The target is a bacterial SDR family oxidoreductase.

Target sequence: MGEKGLVVITGSNGRLGSVLAAGFLTEGYRVVGLDLPGNETKAWPLIEVDVSSAESIEAAFSEITMRFGVPNSVIHTVGMWGMSPFKETTLQAWNLMLNLNLTSSFLVFRQAILSMGEKGSLIGIVSRQGAVRGAGQQGAYSASKGGLVRLVEAIGAEYEGSDLHVHAIAPSTILFETGQKGGIQATQLLSYCLMLAGDEGRQSNGKILEAFGDG

Starting minibinder sequence: MFSKEFLERYAKNFNIFAEILDKVLKTSKGMTKEERKEHLRKLANEKFKELGKEELLPDIEEFVEFVKQII

In silico complex, binder last:
Amino acid sequence: MGEKGLVVITGSNGRLGSVLAAGFLTEGYRVVGLDLPGNETKAWPLIEVDVSSAESIEAAFSEITMRFGVPNSVIHTVGMWGMSPFKETTLQAWNLMLNLNLTSSFLVFRQAILSMGEKGSLIGIVSRQGAVRGAGQQGAYSASKGGLVRLVEAIGAEYEGSDLHVHAIAPSTILFETGQKGGIQATQLLSYCLMLAGDEGRQSNGKILEAFGDG
Amino acid sequence: MFSKEFLERYAKNFNIFAEILDKVLKTSKGMTKEERKEHLRKLANEKFKELGKEELLPDIEEFVEFVKQII
Repeated sequence: MGEKGLVVITGSNGRLGSVLAAGFLTEGYRVVGLDLPGNETKAWPLIEVDVSSAESIEAAFSEITMRFGVPNSVIHTVGMWGMSPFKETTLQAWNLMLNLNLTSSFLVFRQAILSMGEKGSLIGIVSRQGAVRGAGQQGAYSASKGGLVRLVEAIGAEYEGSDLHVHAIAPSTILFETGQKGGIQATQLLSYCLMLAGDEGRQSNGKILEAFGDG
Repeated sequence: MFSKEFLERYAKNFNIFAEILDKVLKTSKGMTKEERKEHLRKLANEKFKELGKEELLPDIEEFVEFVKQII
């Protein structure tokens, strides 16, 4: 139990984050979730975090190191989708989107690297609109996810040749019930995260895995 | 899974939903998760009524669920 390493998952109470946390636990990893507290008891420990706060993130990683050790992988799943006509997008909506999708990723990845050094795996979640092309009426979303794509590429390039590997997955619509169509199953995203956190993920760096399923 | 009707109204009114969420995030320091959800409910109710968007009132619970990992 736990021989495969320690995985830290932000947004672990969310729909994707909980599938990933449960799946990594089943696969023999130790799992720590970073999220806001909820009413449900989970099969993995939870540490409270506000991913918009550098101080909260620093404290969360200090607590992880003290209680569980240095993470081998960090998966950042917190994000927000939204849209509005470009000329009607308020600065407030724009900033919220960038903060939740891009700045939070910067803060989490920076702190993860400070904790882990030049080894381990960082995995972010982007989107088709970030990795392939922007979508009409989704300017703020597309920009925030596109920025995250470039950030992952930049970190990967900076740490090329080290044992630190950074990737992102670009899903289509994520499906949570067996038999649903028009997207990618959350369990398939789990399979990709398991690959990227394992030895196979060490064969690339700074890359974006497009995972659209039939969506 | 979130209803198609909610997602359409959320997208059509995203600036309003974003304003509400932003205010919750800025004014919820120290609250528990359940307190943050109730805070979101109250602010959404007030804002929708203020803007004459009462058709969005039934969407509040789906909105709370939709953003629960953020608040």

All structures and binding effects described here are predicted by computation, not measured in a laboratory.

The first design carries N15H, and the modelled interface deteriorates. Asn15, on binder helix 1, rests against target Thr90 and hydrogen-bonds to the backbone of Glu88 and Thr90. With histidine, the binder cannot be placed reliably. The bulkier ring probably cannot reproduce the amide's bonding geometry.

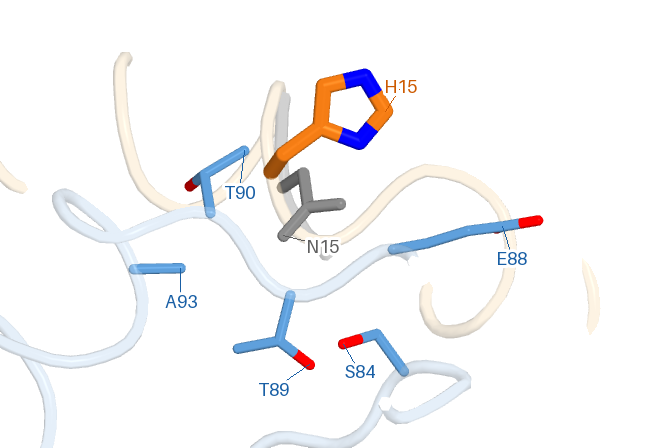
N15H near target Glu88, Thr89 and Thr90, with the old side chain in gray, the new one in orange and target residues in blue. Here and below, any dashes link polar atoms that lie close in one sampled model; the discussion ignores those that don't recur across predictions.

Y10A/K68Q comes out far behind the starting design in the prediction. Binder Tyr10, on helix 1, lies against target Trp81 and Gly82 and hydrogen-bonds to the Trp81 backbone, whereas binder loop residue Lys68 has no stable partner. The new complex is uncertain. Losing the tyrosine is the likelier cause, though the replacements are not tested separately.

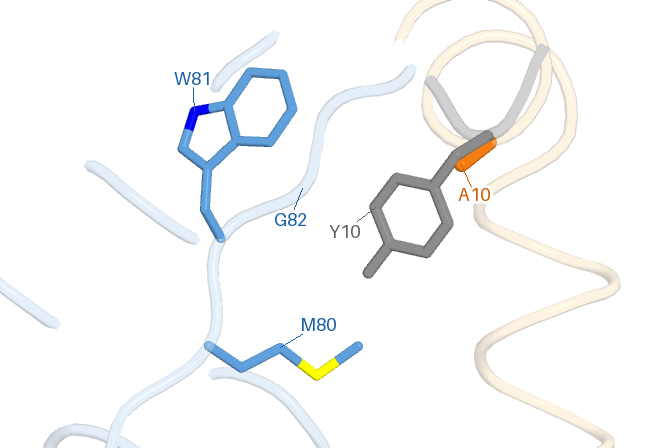
Y10A beside target Met80, Trp81 and Gly82.

With F14A/L21V, the modelled interface deteriorates sharply. On binder helix 1, Phe14 sits among target Met80, Gly82, Met83, Ala93 and Met97, while Leu21 meets target Met80 and Leu96. No dependable binding mode remains. Shortening both side chains presumably leaves this hydrophobic patch poorly filled.

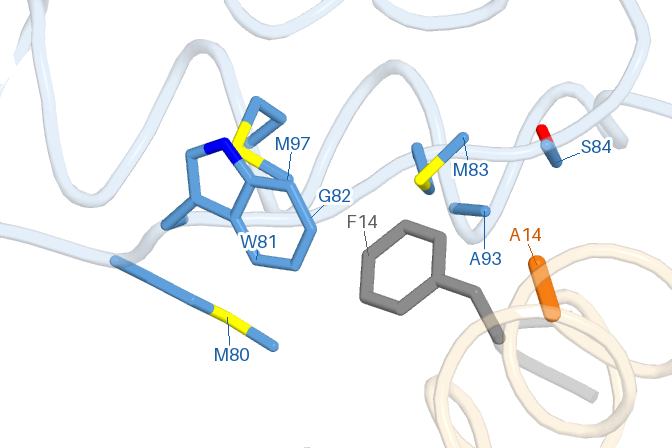
F14A among target Met80, Gly82, Met83, Ala93 and Met97.

V64I comes out ahead in the prediction and becomes the running best. Neither valine nor isoleucine at this helix 3 position keeps a contact with the target, and binder Gln69 loses its packing against target Gly14. The contacts do not explain the gain.

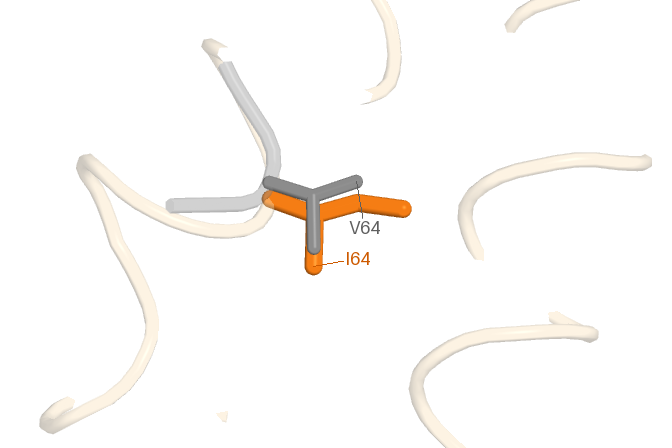
V64I, with no target residue close enough to be drawn.

Y10N/E19N/L21I/R36I falls far behind the new running best in the prediction. Beforehand, binder Tyr10 engages target Trp81, Glu19 meets target Gln92, Leu21 covers target Met80 and Leu96, and Arg36 on helix 2 leans on target Leu36. Afterwards, the binder's position is unresolved. Removing the tyrosine again may matter, but no single replacement can be blamed.

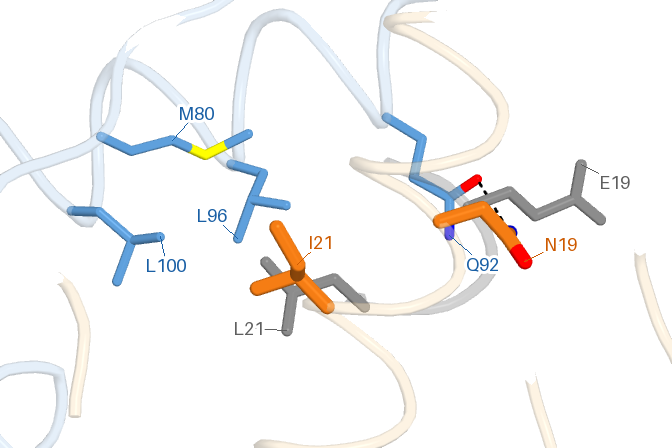
L21I and E19N near target Met80, Gln92, Leu96 and Leu100.

The modelled interface deteriorates greatly with N15S/E19Q. Binder Ser15 still touches target Thr90 and bonds to the Glu88 backbone, but it lacks asparagine's hydrogen bond to the Thr90 backbone. Binder Gln19 lies against target Gln92 as glutamate does. Serine may be too short to bridge this target loop, although the lost charge at position 19 could also contribute.

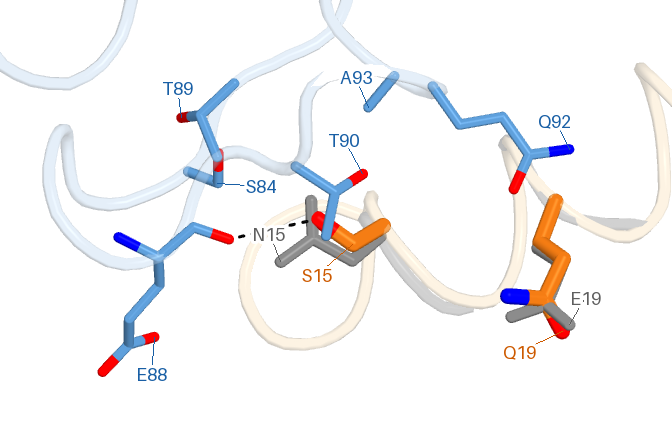
N15S and E19Q beside target Glu88, Thr90 and Gln92.

Next, E34Y/I70M comes out behind in the prediction. Binder position 34, on helix 2, only grazes target Asn39 with either side chain. In the binder's C-terminal loop, Met70 retains isoleucine's contacts with target Met80 and Leu100 and adds Gly79. A flexible methionine may fit less snugly than a branched isoleucine, but the contacts reveal no clear cause.

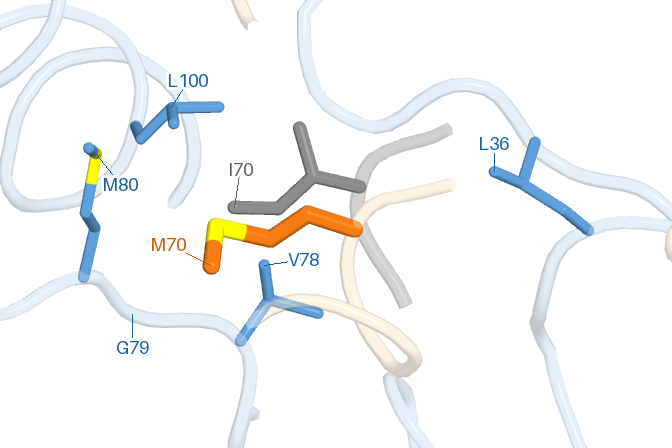
I70M near target Gly79, Met80 and Leu100.

I71R makes the modelled interface deteriorate markedly. The binder's terminal Ile71 only brushes target Leu36, whereas arginine presses against it and forms a salt bridge with target Asp35. Elsewhere, binder Asp22 shifts its packing from target Gln92 to Leu96, binder Phe14 and Leu25 gain target Ser84 and Leu100 respectively, and binder Lys33 leaves target Pro37. Accommodating arginine may shift the binder at a cost that the salt bridge cannot repay.

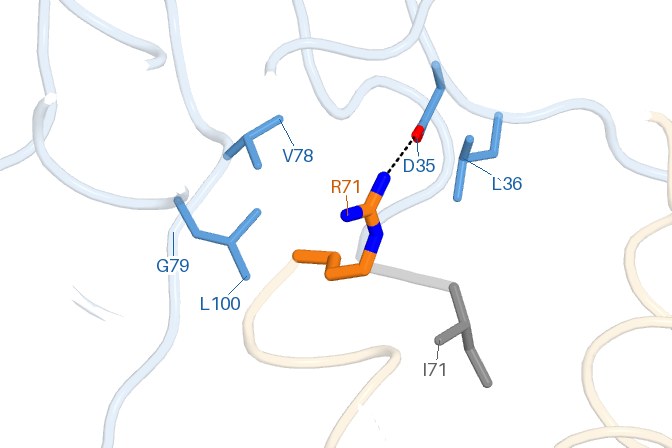
I71R near target Asp35 and Leu36, with the old binder laid onto the new pose.

The E19P design comes out behind in the prediction. Binder Pro19 preserves the contact with target Gln92, so the explanation may lie within the binder. Proline lacks the backbone hydrogen needed for regular helical bonding and could distort helix 1.

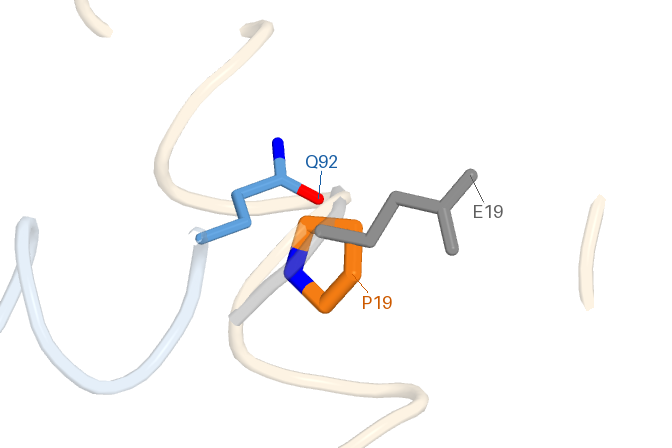
E19P beside target Gln92.

With M1Q/Q69N, the modelled interface improves, and both replacements join V64I in the running best. Binder Gln69 only skims the target loops around Gly14 and Val78, but the shorter Asn69 hydrogen-bonds to the backbone of target Thr77 and Gly79. At the binder's other end, Met1 has only glancing contacts, while Gln1 meets target Gln180 and bonds to the Ile174 backbone. Binder Asp22, Leu25 and Phe66 also pick up target Leu96, Leu100 and Trp81, respectively. Amides suit exposed backbone, and either replacement could account for the gain.

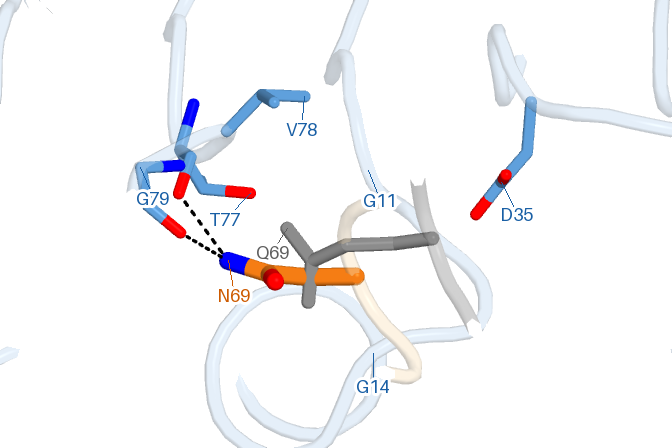
Q69N among target Gly14, Thr77, Val78 and Gly79.

The prediction puts D22H/R36I far behind. Binder Asp22, on helix 1, hydrogen-bonds to target Gln92 and touches Leu96, while binder Arg36 lies against target Leu36. Once they are replaced, no trustworthy arrangement emerges. Losing aspartate's hydrogen bond or arginine's reach could be responsible, but neither is tested alone.

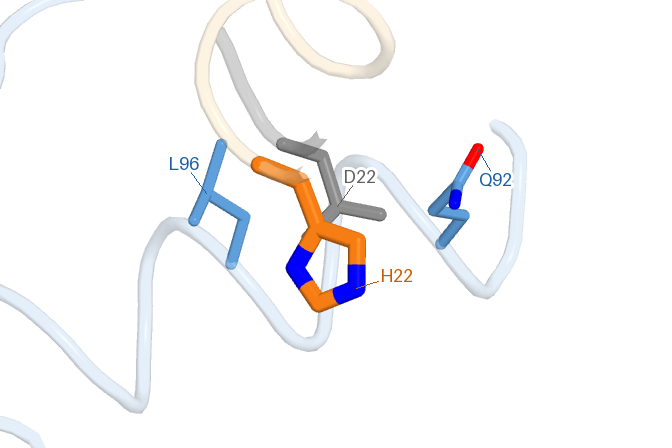
D22H near target Gln92 and Leu96.

L7M/K68R improves the modelled interface, and both replacements are carried forward. On binder helix 1, Leu7 has no lasting target contact, but Met7 reaches target Trp81. Binder Arg68 keeps the packing that lysine now has against target Gly14 and Arg15, and adds a hydrogen bond to the Asn13 backbone. Methionine suits aromatic surfaces and arginine offers more hydrogen-bond donors, so either may help.

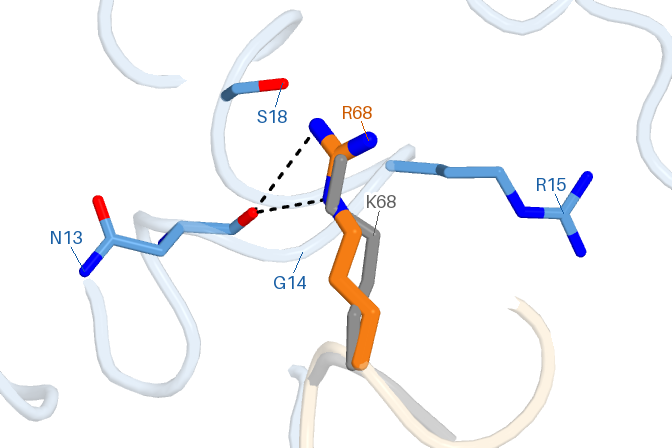
K68R beside target Asn13, Gly14 and Arg15.

Under Y10F/F14Y, the modelled interface deteriorates severely. Binder Phe10 touches target Met80 and Trp81 but lacks the hydroxyl that bonds to the Trp81 backbone. Binder Tyr14 keeps phenylalanine's neighbors and adds a bond to the backbone of target Ala93. Meanwhile, binder Asp22 loses target Leu96, and binder Asn69 loses its bond to target Gly79. The penalty may come from the missing hydroxyl at position 10, from crowding one into the hydrophobic site at position 14, or from both.

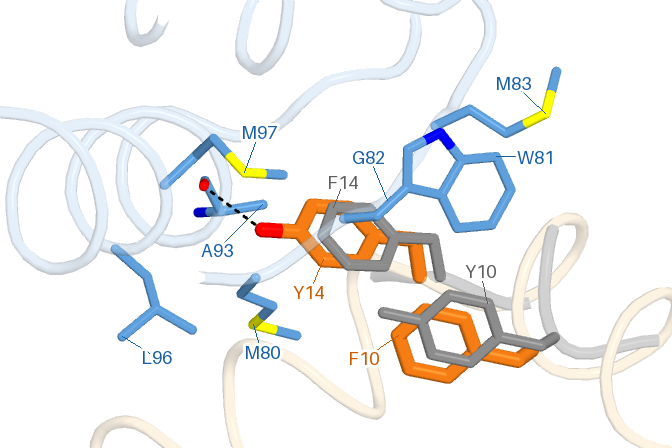
F14Y and Y10F among target Met80, Trp81, Met83, Ala93 and Met97.

K37Q/H39L/F66M/V67I comes out ahead in the prediction and takes over as the running best. None of the new side chains, on helices 2 and 3, holds a target contact, and Met66 gives up phenylalanine's packing against target Trp81. Binder Asp22 loses target Leu96, but binder Glu34 now meets target Gly38 and hydrogen-bonds to the Asn39 backbone. The benefit may be indirect, through how the helices settle together, and cannot be assigned to one replacement.

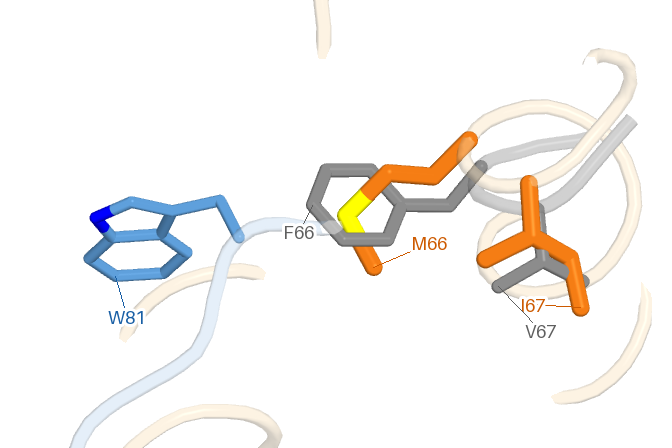
F66M and V67I near target Trp81.

F14L/R68E lands far behind in the prediction. Binder Leu14 touches target Gly82, Met83 and Ser84 but no longer reaches Met80, Ala93 or Met97. Binder Glu68 loses the bond to target Asn13 and scarcely meets Gly14. Other contacts rearrange, with binder Glu34 losing its hydrogen bond while binder Arg36 and Asn69 gain new ones to the target backbone. An underfilled hydrophobic site and the missing arginine bond are both plausible causes.

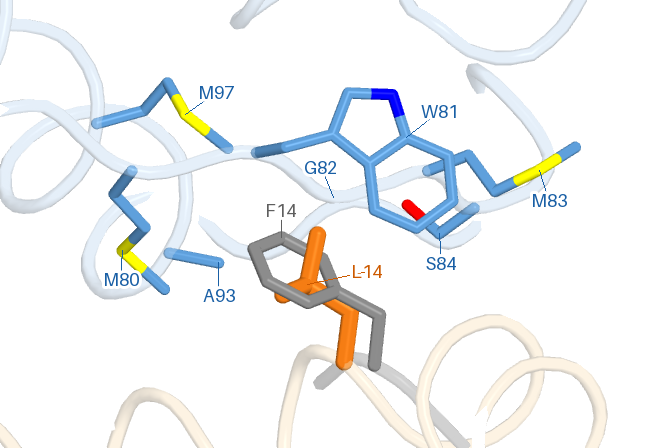
F14L among target Met80, Met83, Ser84, Ala93 and Met97.

With I70L, the modelled interface deteriorates. Leucine contacts target Met80 and Leu100 just as isoleucine does. However, binder Glu65 loses a salt bridge with target Arg15, and helix 2 rearranges its contacts along target Pro37 to Asn39. Moving the side chain's branch point may alter how the binder sits.

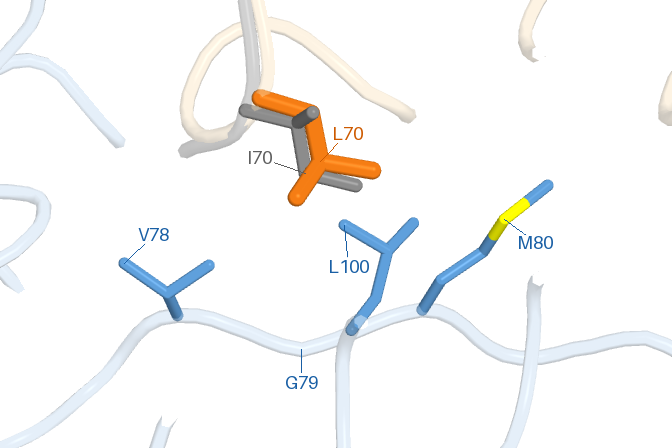
I70L near target Val78, Gly79, Met80 and Leu100.

F2L leaves the modelled interface about as good as before and is not carried forward. In the binder's N-terminal loop, either side chain rests against target Arg15, suggesting that an aromatic ring is unnecessary here. Binder Asn15 loses its bond to target Thr90 and binder Leu25 loses target Leu100, without an evident net penalty.

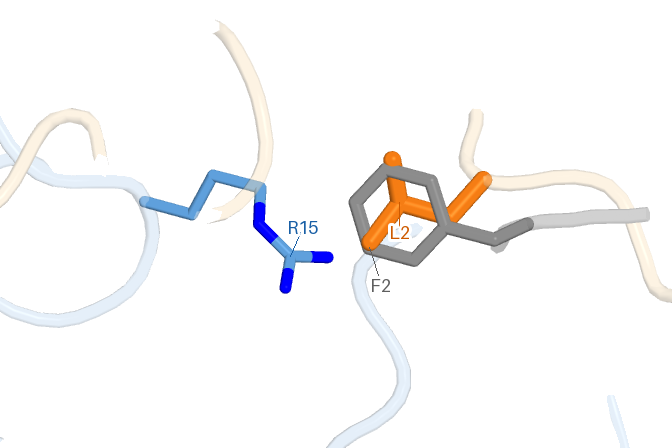
F2L beside target Arg15.

The best design overall combines M1Q/L7M/K37Q/H39L/V64I/F66M/V67I/K68R/Q69N. It comes out far ahead of the start in the prediction, and its interface is modelled with confidence.

Final sequence: QFSKEFMERYAKNFNIFAEILDKVLKTSKGMTKEERQELLRKLANEKFKELGKEELLPDIEEFIEMIRNII

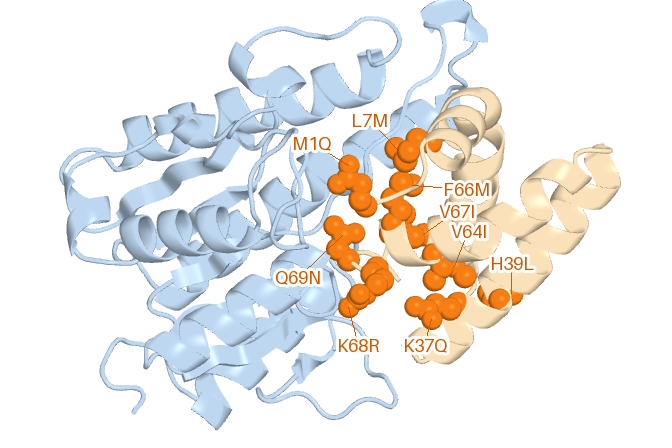
The whole final complex, with the target in pale blue, the binder in pale orange and side chains that differ from the start as orange spheres.

Against this target, the predictions favor a binder helix that combines hydrophobic packing with hydrogen bonds to exposed backbone. Binder position 14 appears best served by phenylalanine among target Met80, Met83, Ala93 and Met97. Flanking it, the favored residues are tyrosine at 10, offering both ring and hydroxyl to target Trp81, and asparagine at 15, bonding to target Glu88 and Thr90. Binder Met7, Leu21 and Leu25 extend the nonpolar face, and Asp22 bonds to target Gln92. Most of these preferences are inferred from combined replacements.

At the binder's C-terminal end, the predictions favor backbone-bonding side chains, Arg68 and Asn69, followed by isoleucine at 70 against target Met80 and Leu100. Binder Glu65 pairs with target Arg15, while binder Glu34 and Arg36 engage the target loop from Leu36 to Asn39.

The predictions argue against shrinking the helix 1 aromatics or swapping their hydroxyl, putting histidine at 15 or proline at 19, and placing leucine at 70 or arginine at 71. An added contact, even a salt bridge, does not by itself make a better modelled interface.